The target is a DUF1659 domain-containing protein from Bacillota: MSTYTLRRSCRLIDERKNKLDVEYFLIEEFSLKEQCKTYGIKVETRENGKLTDTCSVSDVSVKQDEAIYILEKMADYEVTAVTARDVIEDMAL

The starting binder is a nanobody: QVQLQESGGGLVQAGGSLRLSCAASGSPVSTYAITWYRQAPGKQREWVATMFPNGNALYASSVEGRFTLSRDNAKNTVYLQMNSLKPEDTAVYYCNLYRSGTHYWGQGTQVTVSS

Predicted complex (target, then binder):
């Protein structure tokens, strides 16, 4: 069973004045692969209120504070769903 | 119809610098994320850096501090300034624009860093 908790959000405005909303969720779930509770990150991108892209990365860390740190850095840099997996994989070593 | 053209690659000695260009047509570079990837022979494609619409840039840890993105909206071009180049940076560099569910790729430009 997975639990999704909204932790951060941001709003971007493109040159066409369209509103791009980005939401960052912490995923909590039991990983059969790791045999313990693990933490992941989900990013949702909405254009003018419509969900246009989503990215979920499970098992980012077994430590909640590590996953939250990565999530908050992503939000600070306004990372959208399209690049989220690349960024997460680079930061989670 | 979106088209991307990379240029500026070449052969350079370690420690040297190159500036790559990604010129776009059919879409403003300021509206969508522009991403540089690179691929060395026999390896998977690797994320390098992304310029976001608001002008923020994010870099892979392997290049942060050495590579810098910039954007010229009048020329509809994104630049990747690569300093302190290492042999490990040798790859074909591709730019990518992501628009409404579709990735647009350039043909790539070869960067070779000799030791």
């Amino acid at each position: 069973m997975s639990t999704y908790t909204l932790r951060r959000s941001c709003r971007l405005i493109d040159e066409r004045k369209n509103k791009l909303d980005v939401e960052y969720f912490l995923i909590e779930e039991f990983s059969l692969k790791e045999q313990c509770k693990t933490y992941g990150i989900k990013v949702e991108t909405r254009e003018n209120g419509k969900l246009t892209d989503t990215c979920s990365v499970s098992d980012v860390s077994v430590k909640q504070d590590e996953a939250i740190y990565i999530l908050e850095k992503m939000a600070d840099y306004e990372v959208t769903a399209v690049t989220a997996r690349d960024v997460i994989e680079d930061m989670a070593l | 119809q979106v088209q991307l053209q990379e240029s500026g690659g070449g052969l350079v000695q370690a420690g040297g610098s190159l500036r790559l260009s990604c010129a776009a047509s059919g879409s403003p570079v300021s509206t969508y994320a522009i991403t540089w990837y690179r691929q060395a022979p026999g390896k998977q494609r690797e994320w390098v850096a992304t310029m976001f619409p608001n002008g923020n840039a994010l870099y892979a840890s392997s290049v942060e501090g050495r590579f810098t993105l910039s954007r010229d909206n009048a020329k509809n071009t994104v630049y990747l300034q690569m300093n302190s180049l290492k042999p490990e940076d040798t790859a074909v560099y591709y730019c990518n624009l992501y628009r409404s569910g579709t990735h647009y790729w350039g043909q790539g430009t070869q960067v070779t860093v000799s030791s």

The site we are looking at brings together the target's helical residues Y77, V82, T83, D86, V87 and D90, strand residues including L12, D14, L20, E47 and D53, and loop residues E15, R16 and E78 to T80. Numbering runs sequentially along each chain, with no antibody scheme. Every structure and binding effect here is computed, and nothing has been measured.

Mutations are always in the nanobody, and we compare each candidate with the parent, the best design so far. The first parent is the starting nanobody, which has no reliable placement on the target.

Candidate 1 combines P28Y in CDR1 with Y98L and H103K in CDR3, none of which has a known contact to lose. The set is predicted to be deleterious. This nanobody cannot be placed reliably either, so contacts offer no explanation.

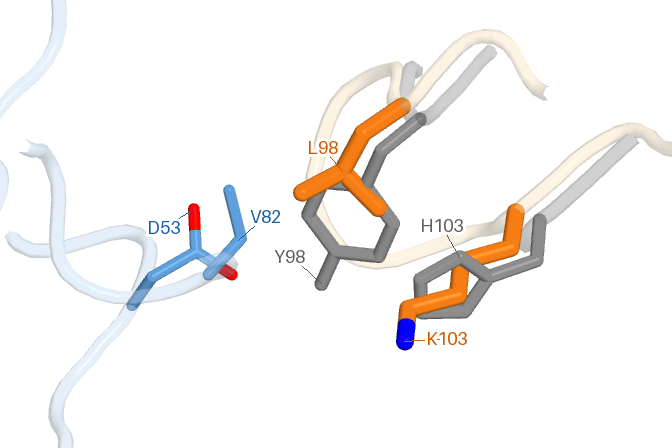
Y98L and H103K are shown with target D53 and V82, with old side chains gray, new ones orange and target residues blue. The close-ups each come from a single predicted structure, whose polar contacts are dashed; the description keeps to bonds found in a majority of the models.

Candidate 2 makes Y32N in CDR1 and Y98F in CDR3, again without known contacts. It is expected to be a weaker binder. One mutation removes an aromatic ring and the other a hydroxyl, but with the placement still uncertain we cannot tell which matters.

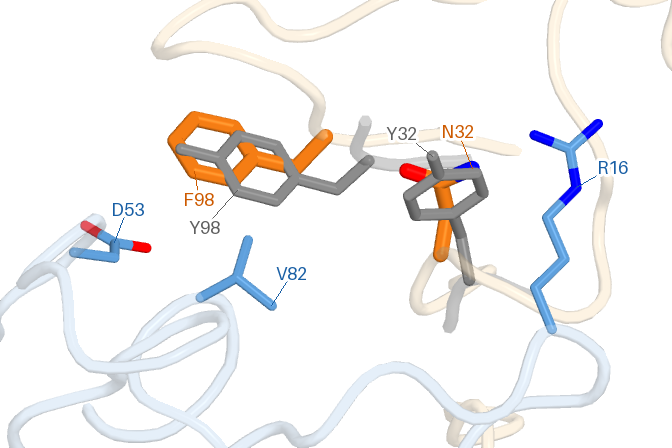
Y98F and Y32N are shown with target R16, D53 and V82.

Candidate 3 carries P28T, L58V in CDR2 and T102V in CDR3, all at positions whose partners are so far unknown. Together they are predicted to be beneficial, and this becomes the parent. We now have a complex to read. V58 rests against target Y77, while T28 and V102 make no consistent contact. A compact hydrophobic side chain may suit that aromatic neighbor, although the other two mutations could help by shaping their loops.

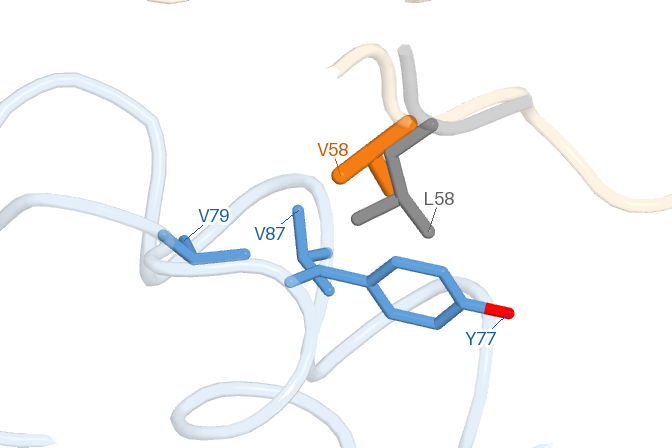
L58V is shown with target Y77, V79 and V87.

Candidate 4 introduces A33E in CDR1 and A57T in CDR2. In the parent, A33 only grazes target V82, and A57 only grazes target Y77. The pair is expected to enhance affinity greatly, and both are carried forward. E33 hydrogen-bonds to target T80 and T83, while T57 remains marginal. Elsewhere, the nanobody's W47 meets target T83, its N54 meets target L12, and its S100 backbone hydrogen-bonds to target E47. A bond from nanobody Y37 to target D86 is lost. The likely driver is glutamate, whose carboxylate can accept hydrogen bonds from threonine hydroxyls that alanine cannot engage.

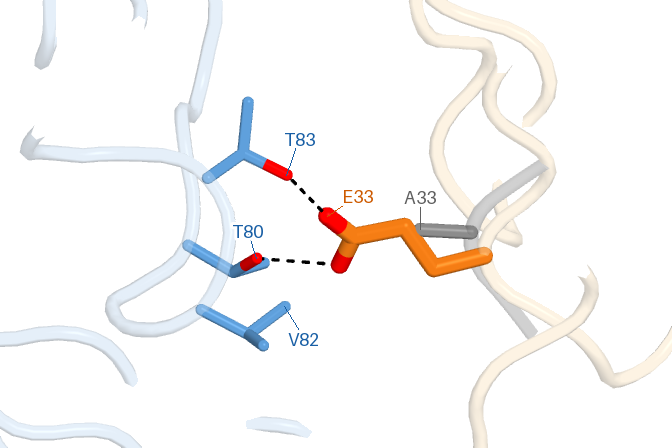
A33E is shown with target T80, V82 and T83.

Candidate 5 tries E33L and N54W. E33 holds those threonines, and N54, in CDR2, touches target L12 and hydrogen-bonds to target E78. The prediction is a much weaker binder, with no dependable placement. Leucine cannot replace the carboxylate's bonds, and tryptophan may be too bulky to follow asparagine, so either could be responsible.

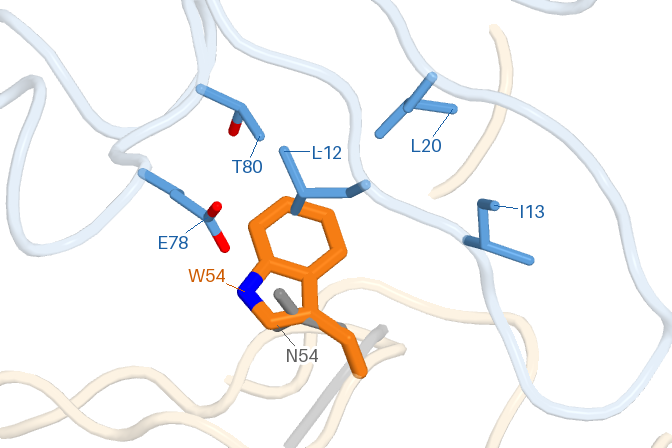
N54W is shown, laid onto the parent's pose, with target L12, I13, L20, E78 and T80.

Candidate 6 pairs T28N with E33A, changing a residue that brushes target R16 and the one bonded to target T80 and T83. This is predicted to be strongly deleterious. N28 finds no steady partner, and A33 again just skims target V82. The contacts that nanobody W47, N54 and S100 gained in candidate 4 disappear, and the bond from its Y37 to target D86 returns. Since T57 is still present, this reversal suggests that E33 sets how the nanobody sits, though T28N keeps it from being a clean test.

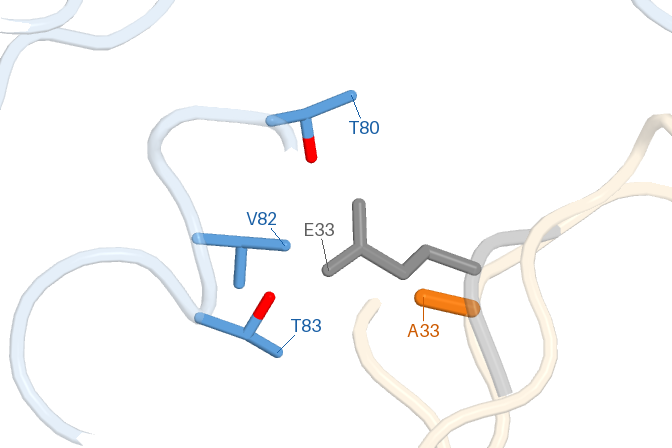
E33A is shown with target T80, V82 and T83.

Candidate 7 combines E33A, V58M and H103R. Besides the threonine bonds of E33, these positions supply the contact of V58 with target Y77 and a faint touch of H103 on target V82. Affinity is expected to fall sharply, and the model no longer settles on a complex. Losing the glutamate may be enough, so we learn little about methionine or arginine.

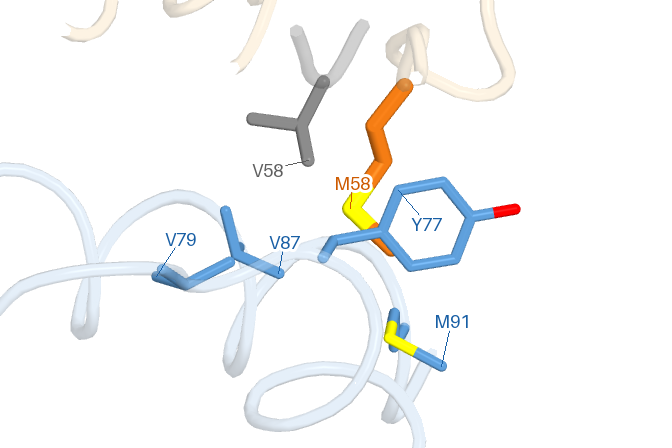
V58M is shown with target Y77, V79, V87 and M91.

Candidate 8 puts E33L together with T57F. E33 bonds to target T80 and T83, whereas T57 lies at the fringe of target Y77. The result is predicted to be highly deleterious, and the placement becomes unreliable. Leucine and alanine differ in size but both lack hydrogen-bonding groups, which suggests that position 33 needs polar chemistry more than bulk.

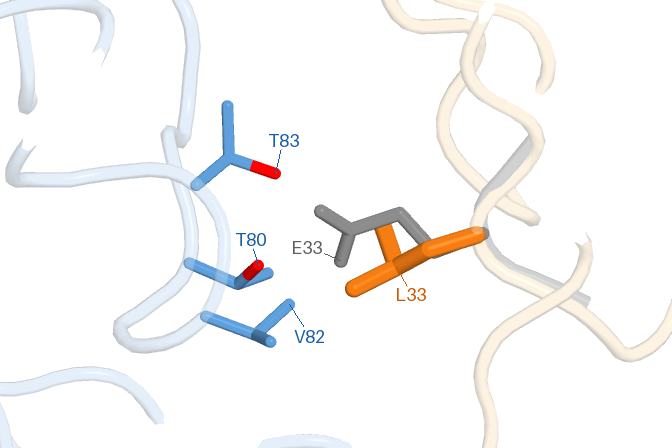
E33L is shown, laid onto the parent's pose, with target T80, V82 and T83.

Candidate 9 makes T28P, E33A and V58M, at positions that respectively graze target R16, bond to the threonines and lean on target Y77. We expect a far weaker binder. No trustworthy complex emerges, plausibly because the glutamate is gone and two mutations from candidate 3 are also undone or replaced.

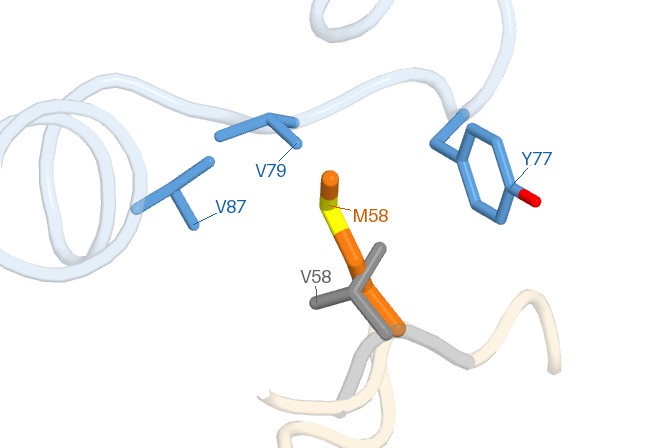
V58M is shown with target Y77, V79 and V87.

Candidate 10 turns to CDR3 with Y98M and R99H. Y98 hydrogen-bonds to target D53 and lies against both D53 and V82, while R99 hardly reaches target E47. These mutations are expected to reduce affinity severely, and the placement is lost even with E33 intact. Tyrosine offers a ring for the valine and a hydroxyl for the aspartate, a combination methionine lacks. That fits candidates 1 and 2, but Y98 has never changed alone.

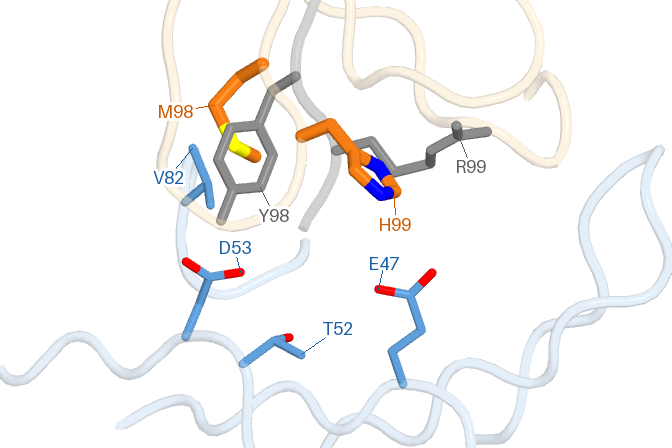
Y98M and R99H are shown with target E47, T52, D53 and V82.

Candidate 11 makes T31L in CDR1 and T50L in CDR2. T31 sits against target R16, and T50 against target T83. A much weaker binder is predicted, with no clear position on the target. Leucine is longer than threonine and has no hydroxyl, so it may crowd these close contacts or suit their polar partners poorly.

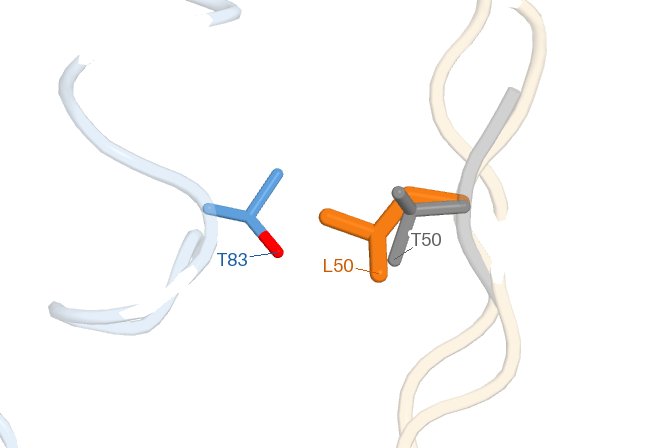
T50L is shown, laid onto the parent's pose, with target T83.

Candidate 12 carries N54D and R99K. N54 contacts target L12 and E78, and R99 is on the edge of target E47. Conservative as they look, the mutations are predicted to be strongly deleterious, leaving the complex unresolved. Aspartate replaces a hydrogen-bond donor with a negative charge beside E78, so repulsion is a likely cause, though lysine may contribute.

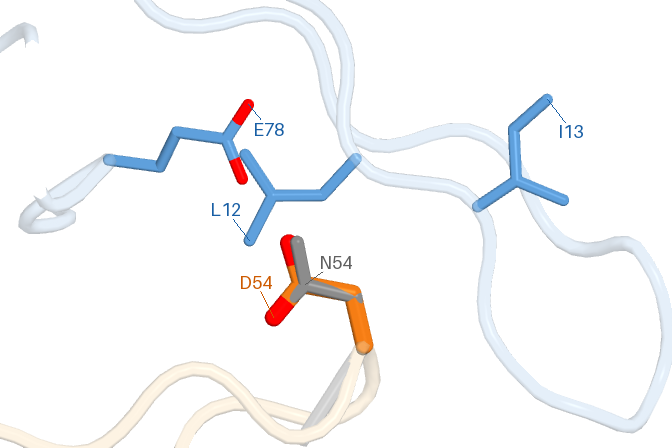
N54D is shown, laid onto the parent's pose, with target L12, I13 and E78.

Candidate 13 combines T31I, T50P and H103N. The threonines meet target R16 and T83, and the histidine skims target V82. Expected affinity drops steeply, and again there is no credible placement. Proline may distort the strand at position 50. As in candidate 11, both threonines give way to nonpolar residues, so we cannot separate their roles.

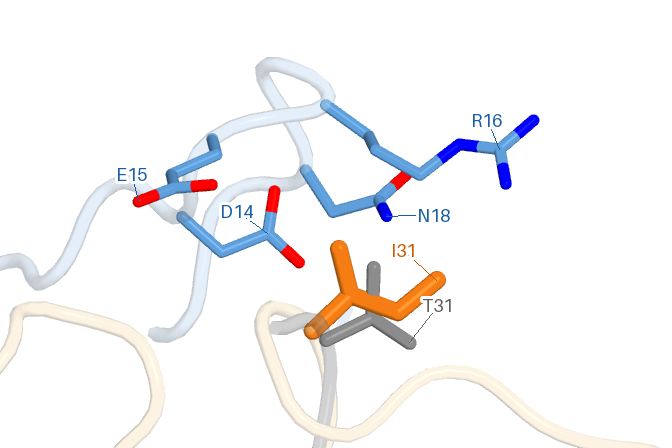
T31I is shown, laid onto the parent's pose, with target D14, E15, R16 and N18.

Candidate 14 introduces T28I and, in CDR2, P53I. T28 brushes target R16, and P53 rests on target L20. This candidate is expected to be a stronger binder, and it replaces candidate 4 as the parent. I28 still only brushes R16, but I53 now spans target L12, D14 and L20. The gain probably comes from isoleucine covering more of the hydrophobic surface of the two leucines, although it is not tested alone.

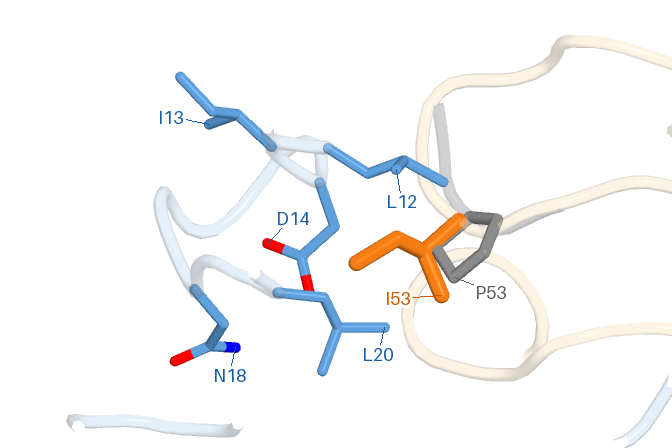
P53I is shown with target L12, I13, D14, N18 and L20.

Candidate 15 makes S30R in CDR1 and S100K in CDR3. The serines hydrogen-bond to target E15 and E47, respectively. The pair is predicted to reduce affinity. R30 lies along E15 and forms a salt bridge with it, while K100 loses the bond to E47 and scarcely reaches it. An exposed salt bridge may not repay that loss, so opposite charge alone is no guarantee of a gain.

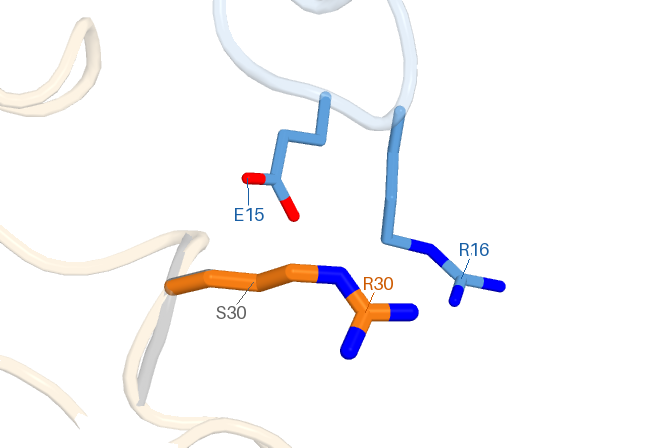
S30R is shown with target E15 and R16.

Candidate 16 tries S30H and, in CDR2, F52W. S30 bonds to target E15, and F52 nestles among target L12, V79, T80 and T83. The predicted effect is strongly deleterious. H30 keeps the bond to E15 and adds close contact. W52 keeps V79, T80 and T83, reaches target E78 and bonds to the backbone of target Y77, but leaves L12. Nanobody R99 gains a salt bridge with target D14 and closer contact with target E47. Meanwhile, nanobody E33 presses against T80 and loses its bond to T83. The larger ring may disturb this central arrangement more than the new contacts can compensate.

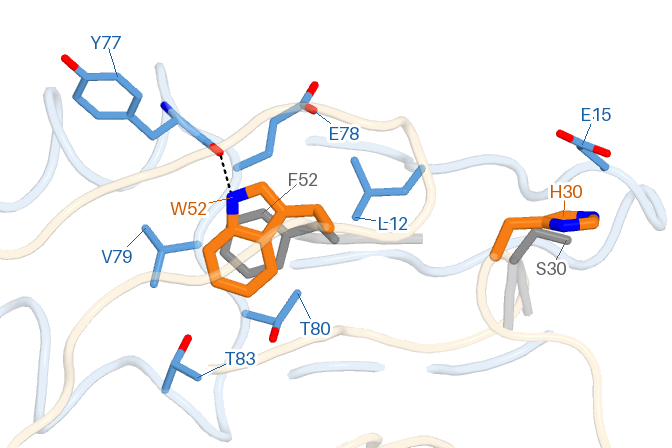
F52W and S30H are shown with target L12, E15, Y77, E78, V79, T80 and T83.

Candidate 17 combines E33A, I53P and V58M. The parent's residues here engage the target's threonines, its L12, D14 and L20 patch, and its Y77. Affinity is expected to be greatly reduced, and no reliable complex remains. The likely reason is that the threonine bonds and the wider hydrophobic cover are given up together.

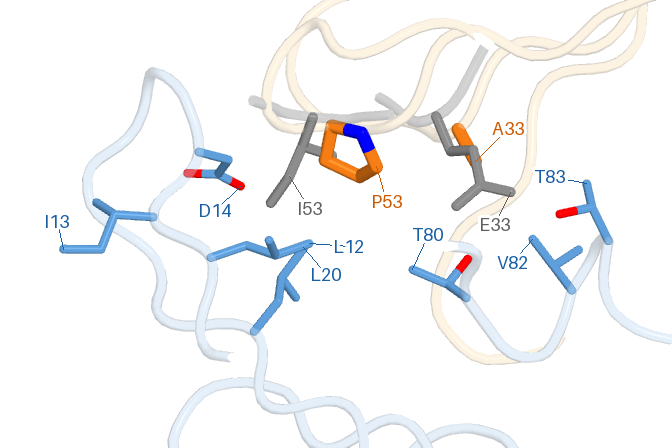
I53P and E33A are shown with target L12, I13, D14, L20, T80, V82 and T83.

That leaves candidate 14 as the best design. It carries T28I, A33E, P53I, A57T, L58V and T102V, has a confidently modelled interface, and is expected to be a far stronger binder than the start.

Its sequence is: QVQLQESGGGLVQAGGSLRLSCAASGSIVSTYEITWYRQAPGKQREWVATMFINGNTVYASSVEGRFTLSRDNAKNTVYLQMNSLKPEDTAVYYCNLYRSGVHYWGQGTQVTVSS

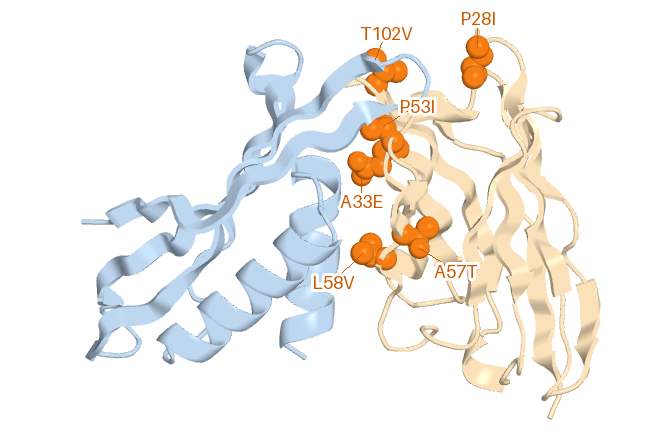
The whole final complex is shown with the target pale blue, the nanobody pale orange and the side chains that differ from the start as orange spheres.

So what does this target want? Above all, the predictions favor glutamate at nanobody position 33, bonded to target T80 and T83. Around it they favor well-fitted hydrophobic side chains: F52 among target L12, V79, T80 and T83, I53 across the target's leucines, and V58 against target Y77. They also favor keeping Y98 for target D53 and V82, and threonines at 31 and 50 for target R16 and T83.

The target's acidic residues are met by neutral hydrogen-bonding partners: nanobody S30 and N73 for E15, N54 and N56 for E78, S100 for E47, and S61 for D90. The framework's W47 lies along the target helix from T83 to D90, though it is never varied, and neither are N56, S61 and N73.

The predictions argue against alanine or leucine at 33, negative charge or bulk at 54, a larger ring at 52, nonpolar replacements at 31 and 50, and trading the serines at 30 and 100 for long basic side chains. Because the mutations always come in groups, each of these preferences is an inference, and the glutamate has the most consistent support.